Supplementary Note: Sequential redesign of a three-helix minibinder against a plant SOSS complex subunit B homolog

The target was the SOSS complex subunit B homolog (isoform X1) from Tarenaya hassleriana, possibly represented here by a single domain. Proteins of this family bind single-stranded DNA and help maintain the genome.

Target sequence: MEMRVSLMVRSICLIISISEMQVLLKDIVPAAQNNINTAFIILEKGKPSPGPNGKTCLVLAADQTAAVHTQLWGNECEAFEPGDIVRLTSGIFSYVRNHGLVLRAGKRGKMEKTGEFAMVFVETPNMSEIHWKLDPTNPKRYIQEMVASPYSQIFPPMR

The site considered here combined strand residues (Ile42, Leu43, Glu44, Leu60, Gly83 and Glu116) with loop residues (Glu81, Pro82, Phe117, Ala118, Val120 to Thr124, Pro150, Tyr151 and Phe155 to Met158). It was therefore largely hydrophobic, with exposed aromatic rings, but was dotted with the acidic side chains of Glu44, Glu81, Glu116 and Glu123.

All structures and all effects on binding reported below were computed by a prediction model; none was measured in a laboratory.

The binder was a 63-residue minibinder with three helices. Each candidate carried one or more replacements in the incumbent, meaning the best design up to that point. The first incumbent was the starting design, for which the model gave no reliable placement on the target, so its contacts could not be assigned.

Starting binder sequence: MKSKEEVKKELKKLMKERRKIYRKAGDKEKKKLNDGLKDFFKIPNLEGAYEAMKRYLKKIKKQ

Structure prediction before any mutation:
């Protein structure tokens, strides 16, 4: 009796903990190595293009606090569509050649669809449109230098 | 009989409509739109999201 109740309580606590451990998009900072766990809704998806290690495509992703450009890789390019809610585990937010500053799954990271449409989102600020520089007093840390645009220049809101 | 695919199509249309309204708004109005969206959402399912988005868009179109 007591052991079954304890297992049930632990299962419920685990679900709540997973839901509350996610980083908000407004709080991500670029780095060569990140471990970002977050969730977002896809608002718009670009065309796939070839890359050195396979197919990639950009999406406009958002949560209730910010938007960001997210790079999909390989099978991810077909797996997700606008309206999908995605959980990212072990993400990296960094500069990628030809795509600028993007959020992506790291080598050990993954993206999983967890739902559809039922998520609050904003389109400003777009974290990929912030220009960052290394802190002159701490070269392991990035600080914001300026905002190039309040919204995505790649996926602007439609007229 | 409303299918899941029909609801998804309508939601995509409503999301595009929201983006159009957002783009045309001035900077102060953009903040209001974002804040107002937060007031409408804690909904776990597709049909609920559809109804909430409809109510939200109807409200902001009223002026």

1. The first candidate carried R23E in helix 1, L37R in helix 2 and F41H in the loop that follows helix 2. None of the three original side chains had a dependable target contact. When R23E, L37R and F41H were modeled together, the complex with the target was predicted to be destabilized, and the incumbent was retained. The new side chains could not be placed reliably either. One possible reason is that the set reversed a positive charge and made two hydrophobic positions polar, a poor match for an acidic and greasy site.

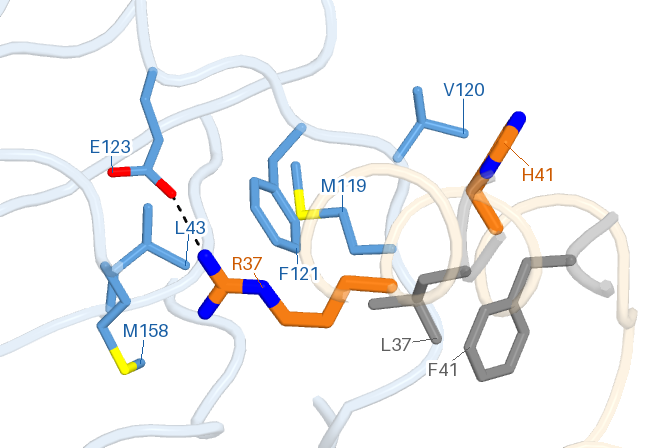
Close-up of L37R and F41H, with the old side chains in gray, the new ones in orange and target residues, including Leu43, Val120, Phe121 and Glu123, in blue. Throughout, dashed lines are the polar contacts of just the one model drawn; some don't hold up in repeat predictions, and the text doesn't count them.

2. The second candidate combined K8Y, near the start of helix 1, with L37W in helix 2. The contacts of binder Lys8 and Leu37 were unresolved in the incumbent. The complex formed by the target and the binder bearing K8Y and L37W was predicted to be looser than with the incumbent, which was kept. Tyr8 and Trp37 gained no trustworthy contacts. Loss of the positive charge at position 8 may have contributed, but the pair was not separated.

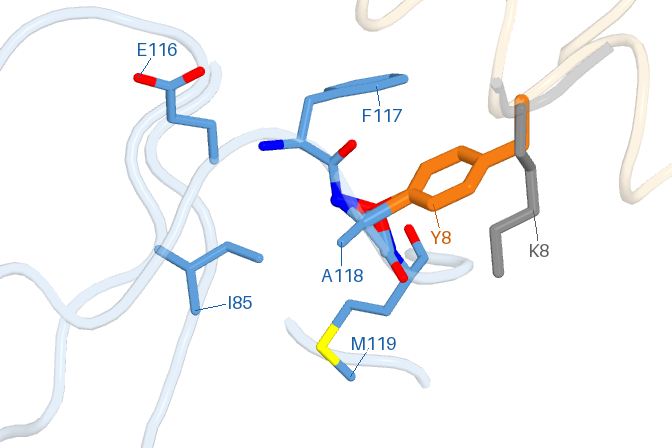
Close-up of K8Y, with target residues Glu116, Phe117 and Ala118 among those drawn.

3. The third candidate carried P44L, in the loop before helix 3, and A49T, within helix 3. Neither binder Pro44 nor Ala49 had an assignable partner. Bearing the P44L and A49T substitutions, the binder was predicted to bind the target with about unchanged strength, so the incumbent stayed in place. Leu44 and Thr49 were likewise without a reliable position, and the contacts offered no further explanation.

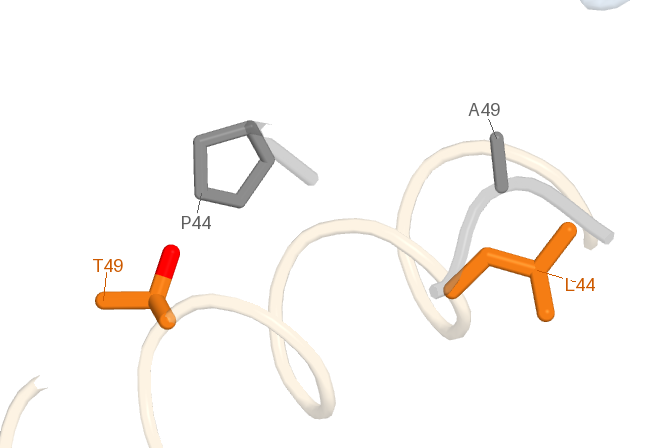
Close-up of A49T and P44L; no target residue is close enough to be drawn.

4. The fourth candidate joined K8W to Y22R, both in helix 1. The model had given binder Lys8 and Tyr22 no clear contacts. Predicted affinity after K8W and Y22R stood below that of the incumbent, which was not replaced. Trp8 and Arg22 remained unplaced. The pair removed one positive charge and added another, so overall charge does not account for the result, and the contacts do not either.

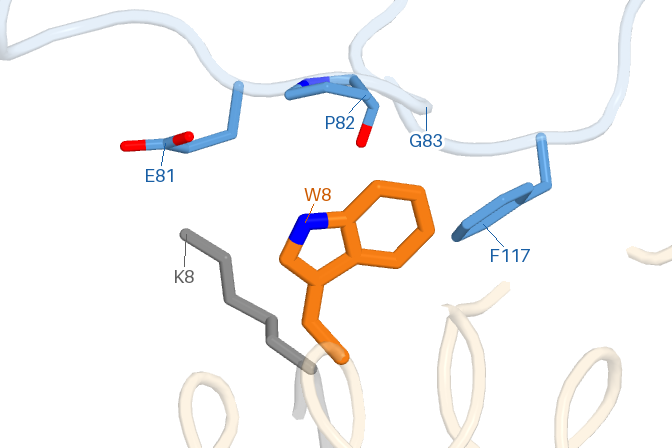
Close-up of K8W, with target residues Glu81, Pro82, Gly83 and Phe117 drawn.

5. The fifth candidate carried R19Y and R23D in helix 1. Both original arginines lacked a dependable placement against the target. When R19Y and R23D were modeled, the complex was predicted to be destabilized, and the incumbent was retained. Tyr19 and Asp23 acquired no reliable contacts. The likely reason is electrostatic: two positive charges were lost and a negative one was introduced opposite a site rich in glutamate.

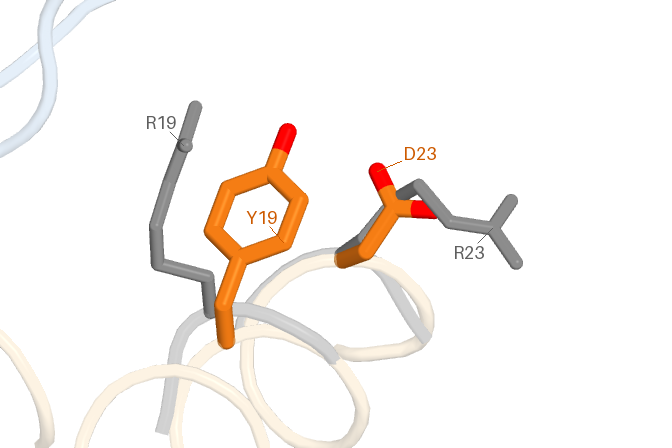
Close-up of R19Y and R23D; no target residue is close enough to be drawn.

6. The sixth candidate paired R19K with K20G, neighbors in helix 1. The incumbent offered no reliable contacts for either binder residue. The complex formed with the binder bearing R19K and K20G was predicted to be looser than with the incumbent, which was kept. Neither Lys19 nor Gly20 could be placed with assurance. R19K preserved the charge, whereas K20G removed one and put a flexible residue into a helix, so the glycine is the more plausible culprit, though this was not tested alone.

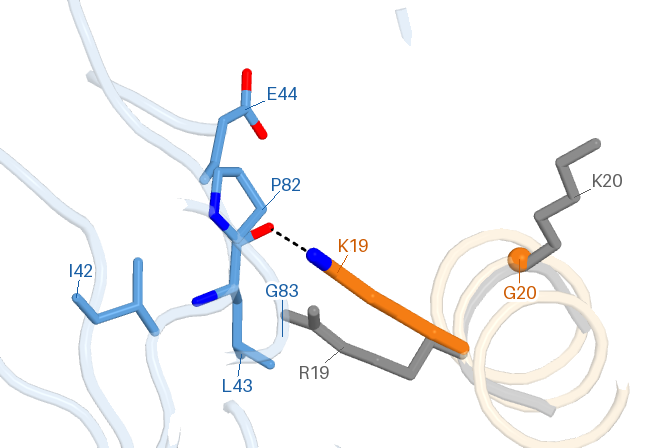
Close-up of R19K and K20G, with target residues Leu43, Glu44 and Pro82 among those drawn.

7. The seventh candidate carried L11F in helix 1 and L46F in helix 3. No contacts could be assigned to binder Leu11 or Leu46. Bearing the L11F and L46F substitutions, the binder was predicted to bind the target less strongly, and the incumbent stood. Phe11 and Phe46 had no reliable target contacts. Both replacements kept the hydrophobic character but added bulk, which may have been hard to accommodate.

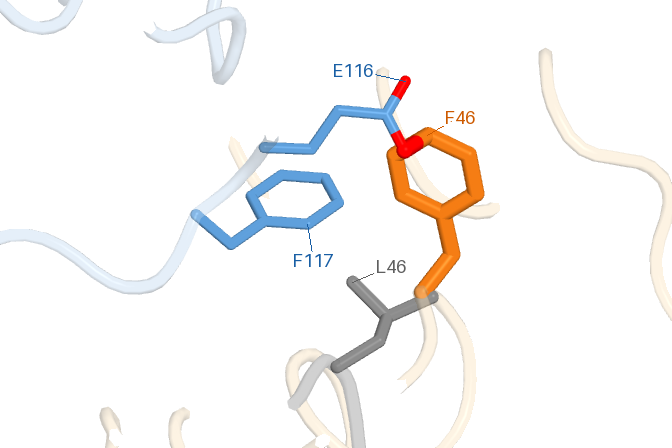
Close-up of L46F, with target residues Glu116 and Phe117 drawn.

8. The eighth candidate carried R19E and K20G in helix 1 together with F41R in the loop after helix 2. The three original residues had no resolved contacts. Predicted affinity after R19E, K20G and F41R stood below that of the incumbent, which was retained. The new residues were not confidently positioned. The charge reversal at position 19, facing an acidic surface, is one likely contributor among the three.

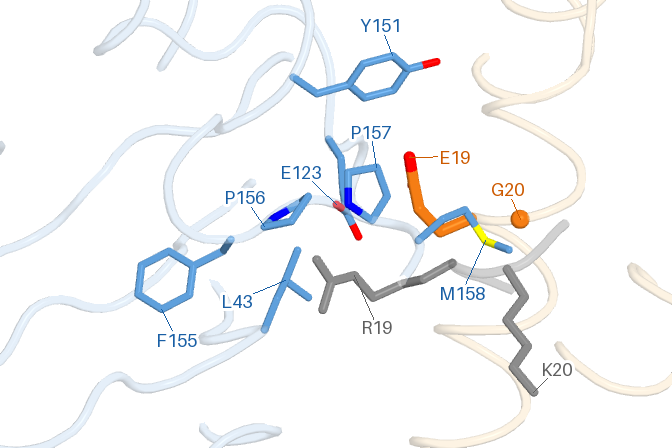
Close-up of R19E and K20G, with target residues Glu123, Tyr151, Pro157 and Met158 among those drawn.

9. The ninth candidate carried a single replacement, K16E, in helix 1. Binder Lys16 had no assignable contact. When K16E was modeled, the complex with the target was predicted to be essentially unaffected, and the incumbent was kept. Glu16 was not reliably placed. That a full charge reversal made so little difference suggests that position 16 lay away from the critical contacts.

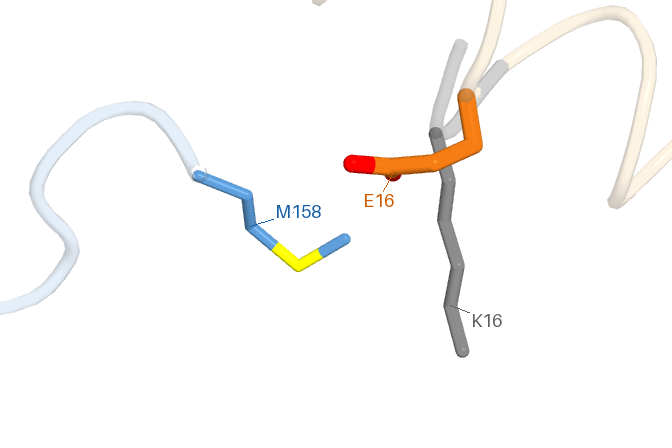
Close-up of K16E, with target residue Met158 drawn.

10. The tenth candidate combined M15L and Y22F, both in helix 1. Binder Met15 and Tyr22 had no dependable contacts beforehand. The complex formed by the target and the binder bearing M15L and Y22F was predicted to be far tighter than with the incumbent, and this candidate became the new incumbent. The binder now had a trustworthy placement, in which Leu15 lay against target Phe121, while Phe22 held no lasting contact. Leucine on an aromatic ring is a sound hydrophobic match, but the gain belongs to the pair.

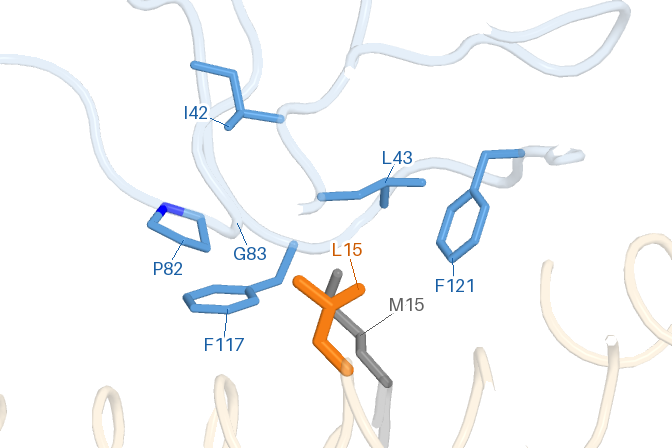
Close-up of M15L, with target residues Leu43, Pro82, Phe117 and Phe121 among those drawn.

11. The eleventh candidate carried D27P, N34D and L37F, all in helix 2. In the incumbent, binder Asn34 rested against target Val120 and hydrogen-bonded to the backbone of Phe121; Asp27 and Leu37 had no lasting contact. Bearing the D27P, N34D and L37F substitutions, the binder was predicted to bind the target more strongly, and it was carried forward. The pose shifted. Pro27 met target Tyr151, Phe37 met Phe121, and Asp34 hydrogen-bonded to Thr124 and to the backbone of Glu123 and Thr124. Elsewhere, binder Arg23 gained a salt bridge with Glu44, while Leu15 left Phe121. The added hydrophobic and polar contacts probably helped, although no single replacement can be credited.

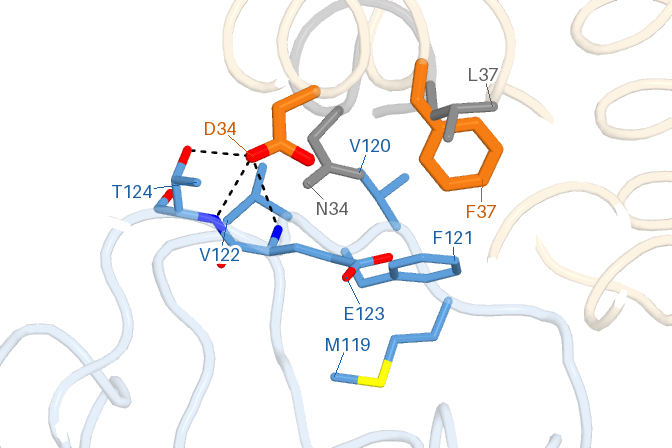
Close-up of N34D and L37F, with target residues Val120, Phe121, Glu123 and Thr124 among those drawn.

12. The twelfth candidate joined L15F in helix 1 to D34K in helix 2. Binder Leu15 now sat against target Leu43, Pro82 and Phe117, and Asp34 held the hydrogen bonds just described. Predicted affinity after L15F and D34K stood far below that of the incumbent, which was retained. Neither Phe15 nor Lys34 had a reliable placement. The larger ring may not have fitted where leucine did, but the loss of Asp34 could matter equally.

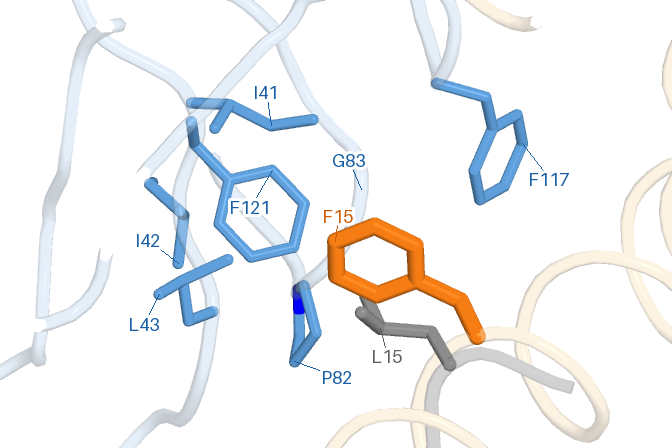
Close-up of L15F, with target residues Leu43, Pro82, Phe117 and Phe121 among those drawn.

13. The thirteenth candidate carried R23W in helix 1, D34E in helix 2 and F41V in the following loop. Binder Arg23 formed a salt bridge with target Glu44 and lay against Pro156 and Pro157; Asp34 kept its hydrogen bonds; Phe41 touched Ala118, Met119 and Val120. When R23W, D34E and F41V were modeled, the complex was predicted to be strongly destabilized, and the incumbent was kept. The pose shifted, Trp23 touched only Pro157, and Glu34 merely grazed Val122, whereas Val41 kept the contacts of Phe41. The lost salt bridge and hydrogen bonds are the likeliest reason.

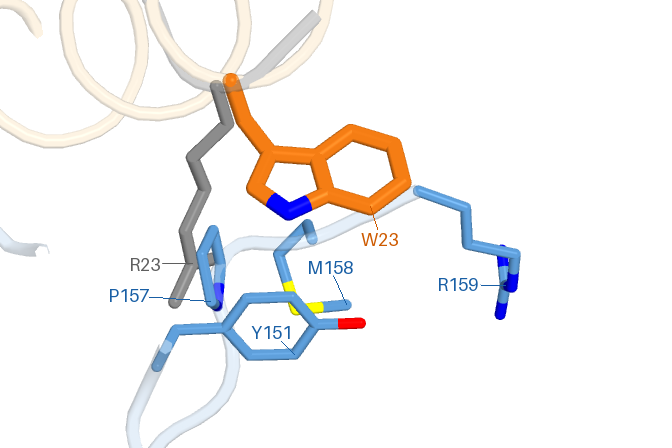
Close-up of R23W, with target residues Tyr151, Pro157, Met158 and Arg159 drawn.

14. The fourteenth candidate carried R18M in helix 1 and K38E in helix 2. Binder Arg18 lay on target Phe121 and formed a salt bridge with Glu123, while Lys38 rested against Val120 and Val122. The complex formed with the binder bearing R18M and K38E was predicted to be far looser than with the incumbent, which was retained. A dependable placement was lost. Both replacements removed positive charge close to an acidic patch, which probably weakened the attraction.

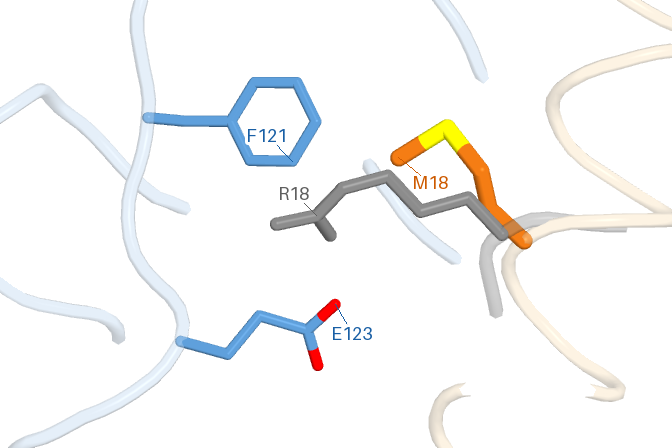
Close-up of R18M, with target residues Phe121 and Glu123 drawn.

15. The fifteenth candidate carried only K62S, near the end of helix 3. Binder Lys62 had no lasting contact with the target. Bearing the K62S substitution, the binder was predicted to bind the target more strongly, and it became the new incumbent. Ser62 made no lasting contact either, so the interface does not explain the gain.

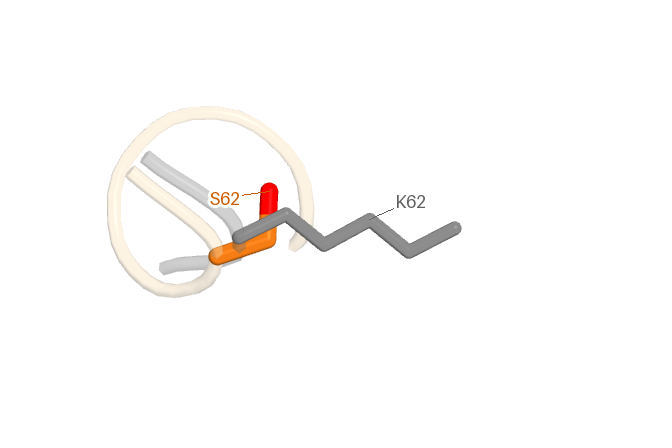
Close-up of K62S; no target residue is close enough to be drawn.

16. The sixteenth candidate carried only A49R, in helix 3. Binder Ala49 lay against target Phe117. Predicted affinity after A49R stood far below that of the incumbent, which was kept. Arg49 had no reliable placement. A long, charged side chain had replaced a small, nonpolar one beside an aromatic ring, and crowding there is the probable cause.

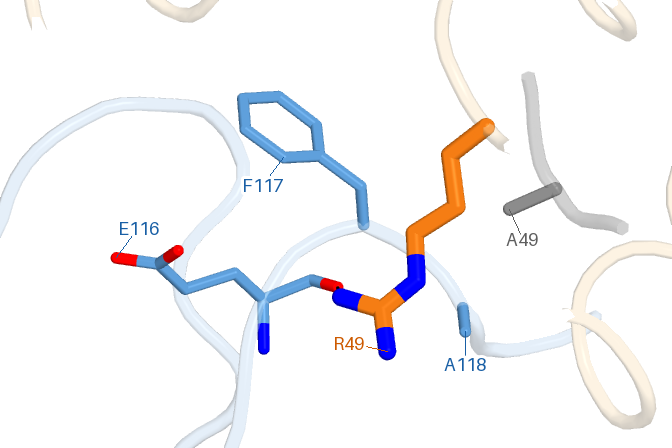
Close-up of A49R, with target residues Glu116, Phe117 and Ala118 drawn.

17. The seventeenth candidate paired A49R with K42N, in the loop before helix 3. Binder Ala49 touched target Phe117, and Lys42 had no lasting contact. When K42N and A49R were modeled, the complex was predicted to be strongly destabilized, and the incumbent was retained. Neither new residue was reliably placed. A49R alone had been predicted to do similar harm, so K42N need not have contributed.

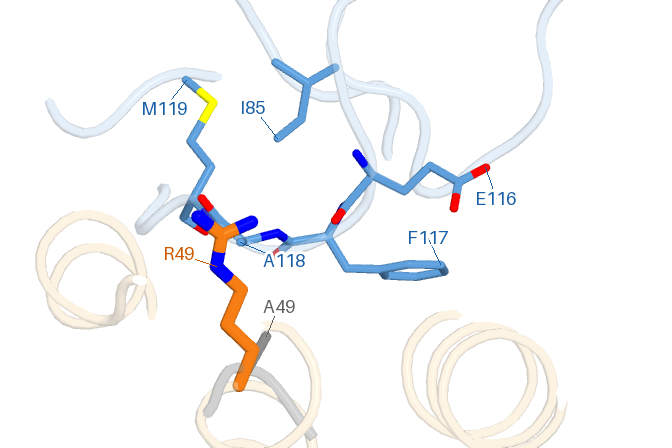
Close-up of A49R, with target residues Glu116, Phe117 and Ala118 among those drawn.

18. The eighteenth candidate paired A49R with F41Y. Binder Phe41 rested against target Val120, and Ala49 against Phe117. The complex formed with the binder bearing F41Y and A49R was predicted to be far looser than with the incumbent, which was kept. The placement again became unreliable. Arg49 is a sufficient explanation, leaving the effect of Tyr41 unknown.

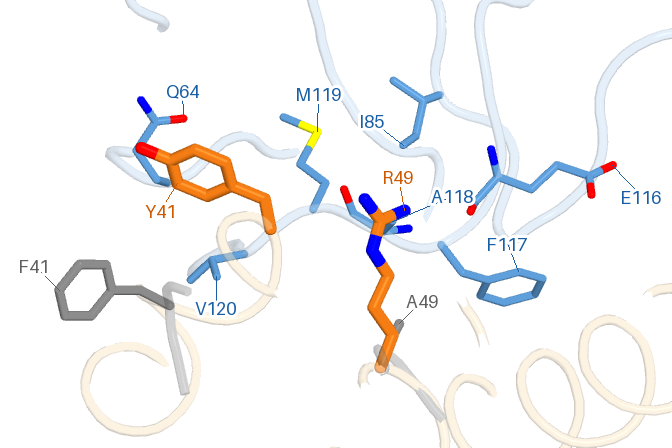
Close-up of F41Y and A49R, with target residues Phe117, Ala118 and Val120 among those drawn.

The best design overall was thus the fifteenth candidate, which carried M15L, Y22F, D27P, N34D, L37F and K62S relative to the start. It was predicted to bind far better than the starting design, with a confidently modeled interface.

Final binder sequence: MKSKEEVKKELKKLLKERRKIFRKAGPKEKKKLDDGFKDFFKIPNLEGAYEAMKRYLKKIKSQ

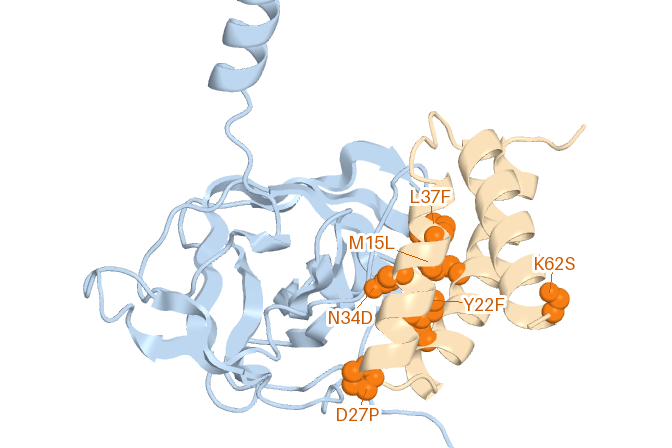
The whole final complex, with the target in pale blue, the binder in pale orange and the side chains that differ from the start as orange spheres.

What the predictions favored for this target was a hydrophobic core framed by positive charge. In helix 1, binder Leu11 and Leu15 covered target Phe117, with Leu15 also reaching Leu43 and Pro82. Medium-sized aliphatic side chains suited these positions; phenylalanine appeared only in weaker candidates, always with a second replacement. Around them, basic residues answered the acidic ones: Lys8 paired with Glu116, Lys12 with Glu81, Arg19 with Glu44 and Glu123, and Arg23 with Glu44. Every candidate that altered position 8, 19 or 23 was predicted to be worse, though none tested those positions alone.

In helix 2, the predictions favored aspartate at position 34, hydrogen-bonded around Glu123 and Thr124, phenylalanine at 37 against Phe121, and lysine at 38 beside Val122. Lysine or glutamate at 34 appeared only in much weaker combinations. Phe41 covered Val120, and in helix 3 Leu46 and Ala49 met Phe117 while Met53 met Phe121.

The clearest warning concerned position 49, where arginine alone was predicted to be severely harmful; a small side chain is favored there. Acidic replacements at the basic positions facing the glutamates, and glycine within helix 1, are also best avoided, although the evidence came from combined replacements. Position 16 appeared tolerant, and the benefit at position 62 remained unexplained.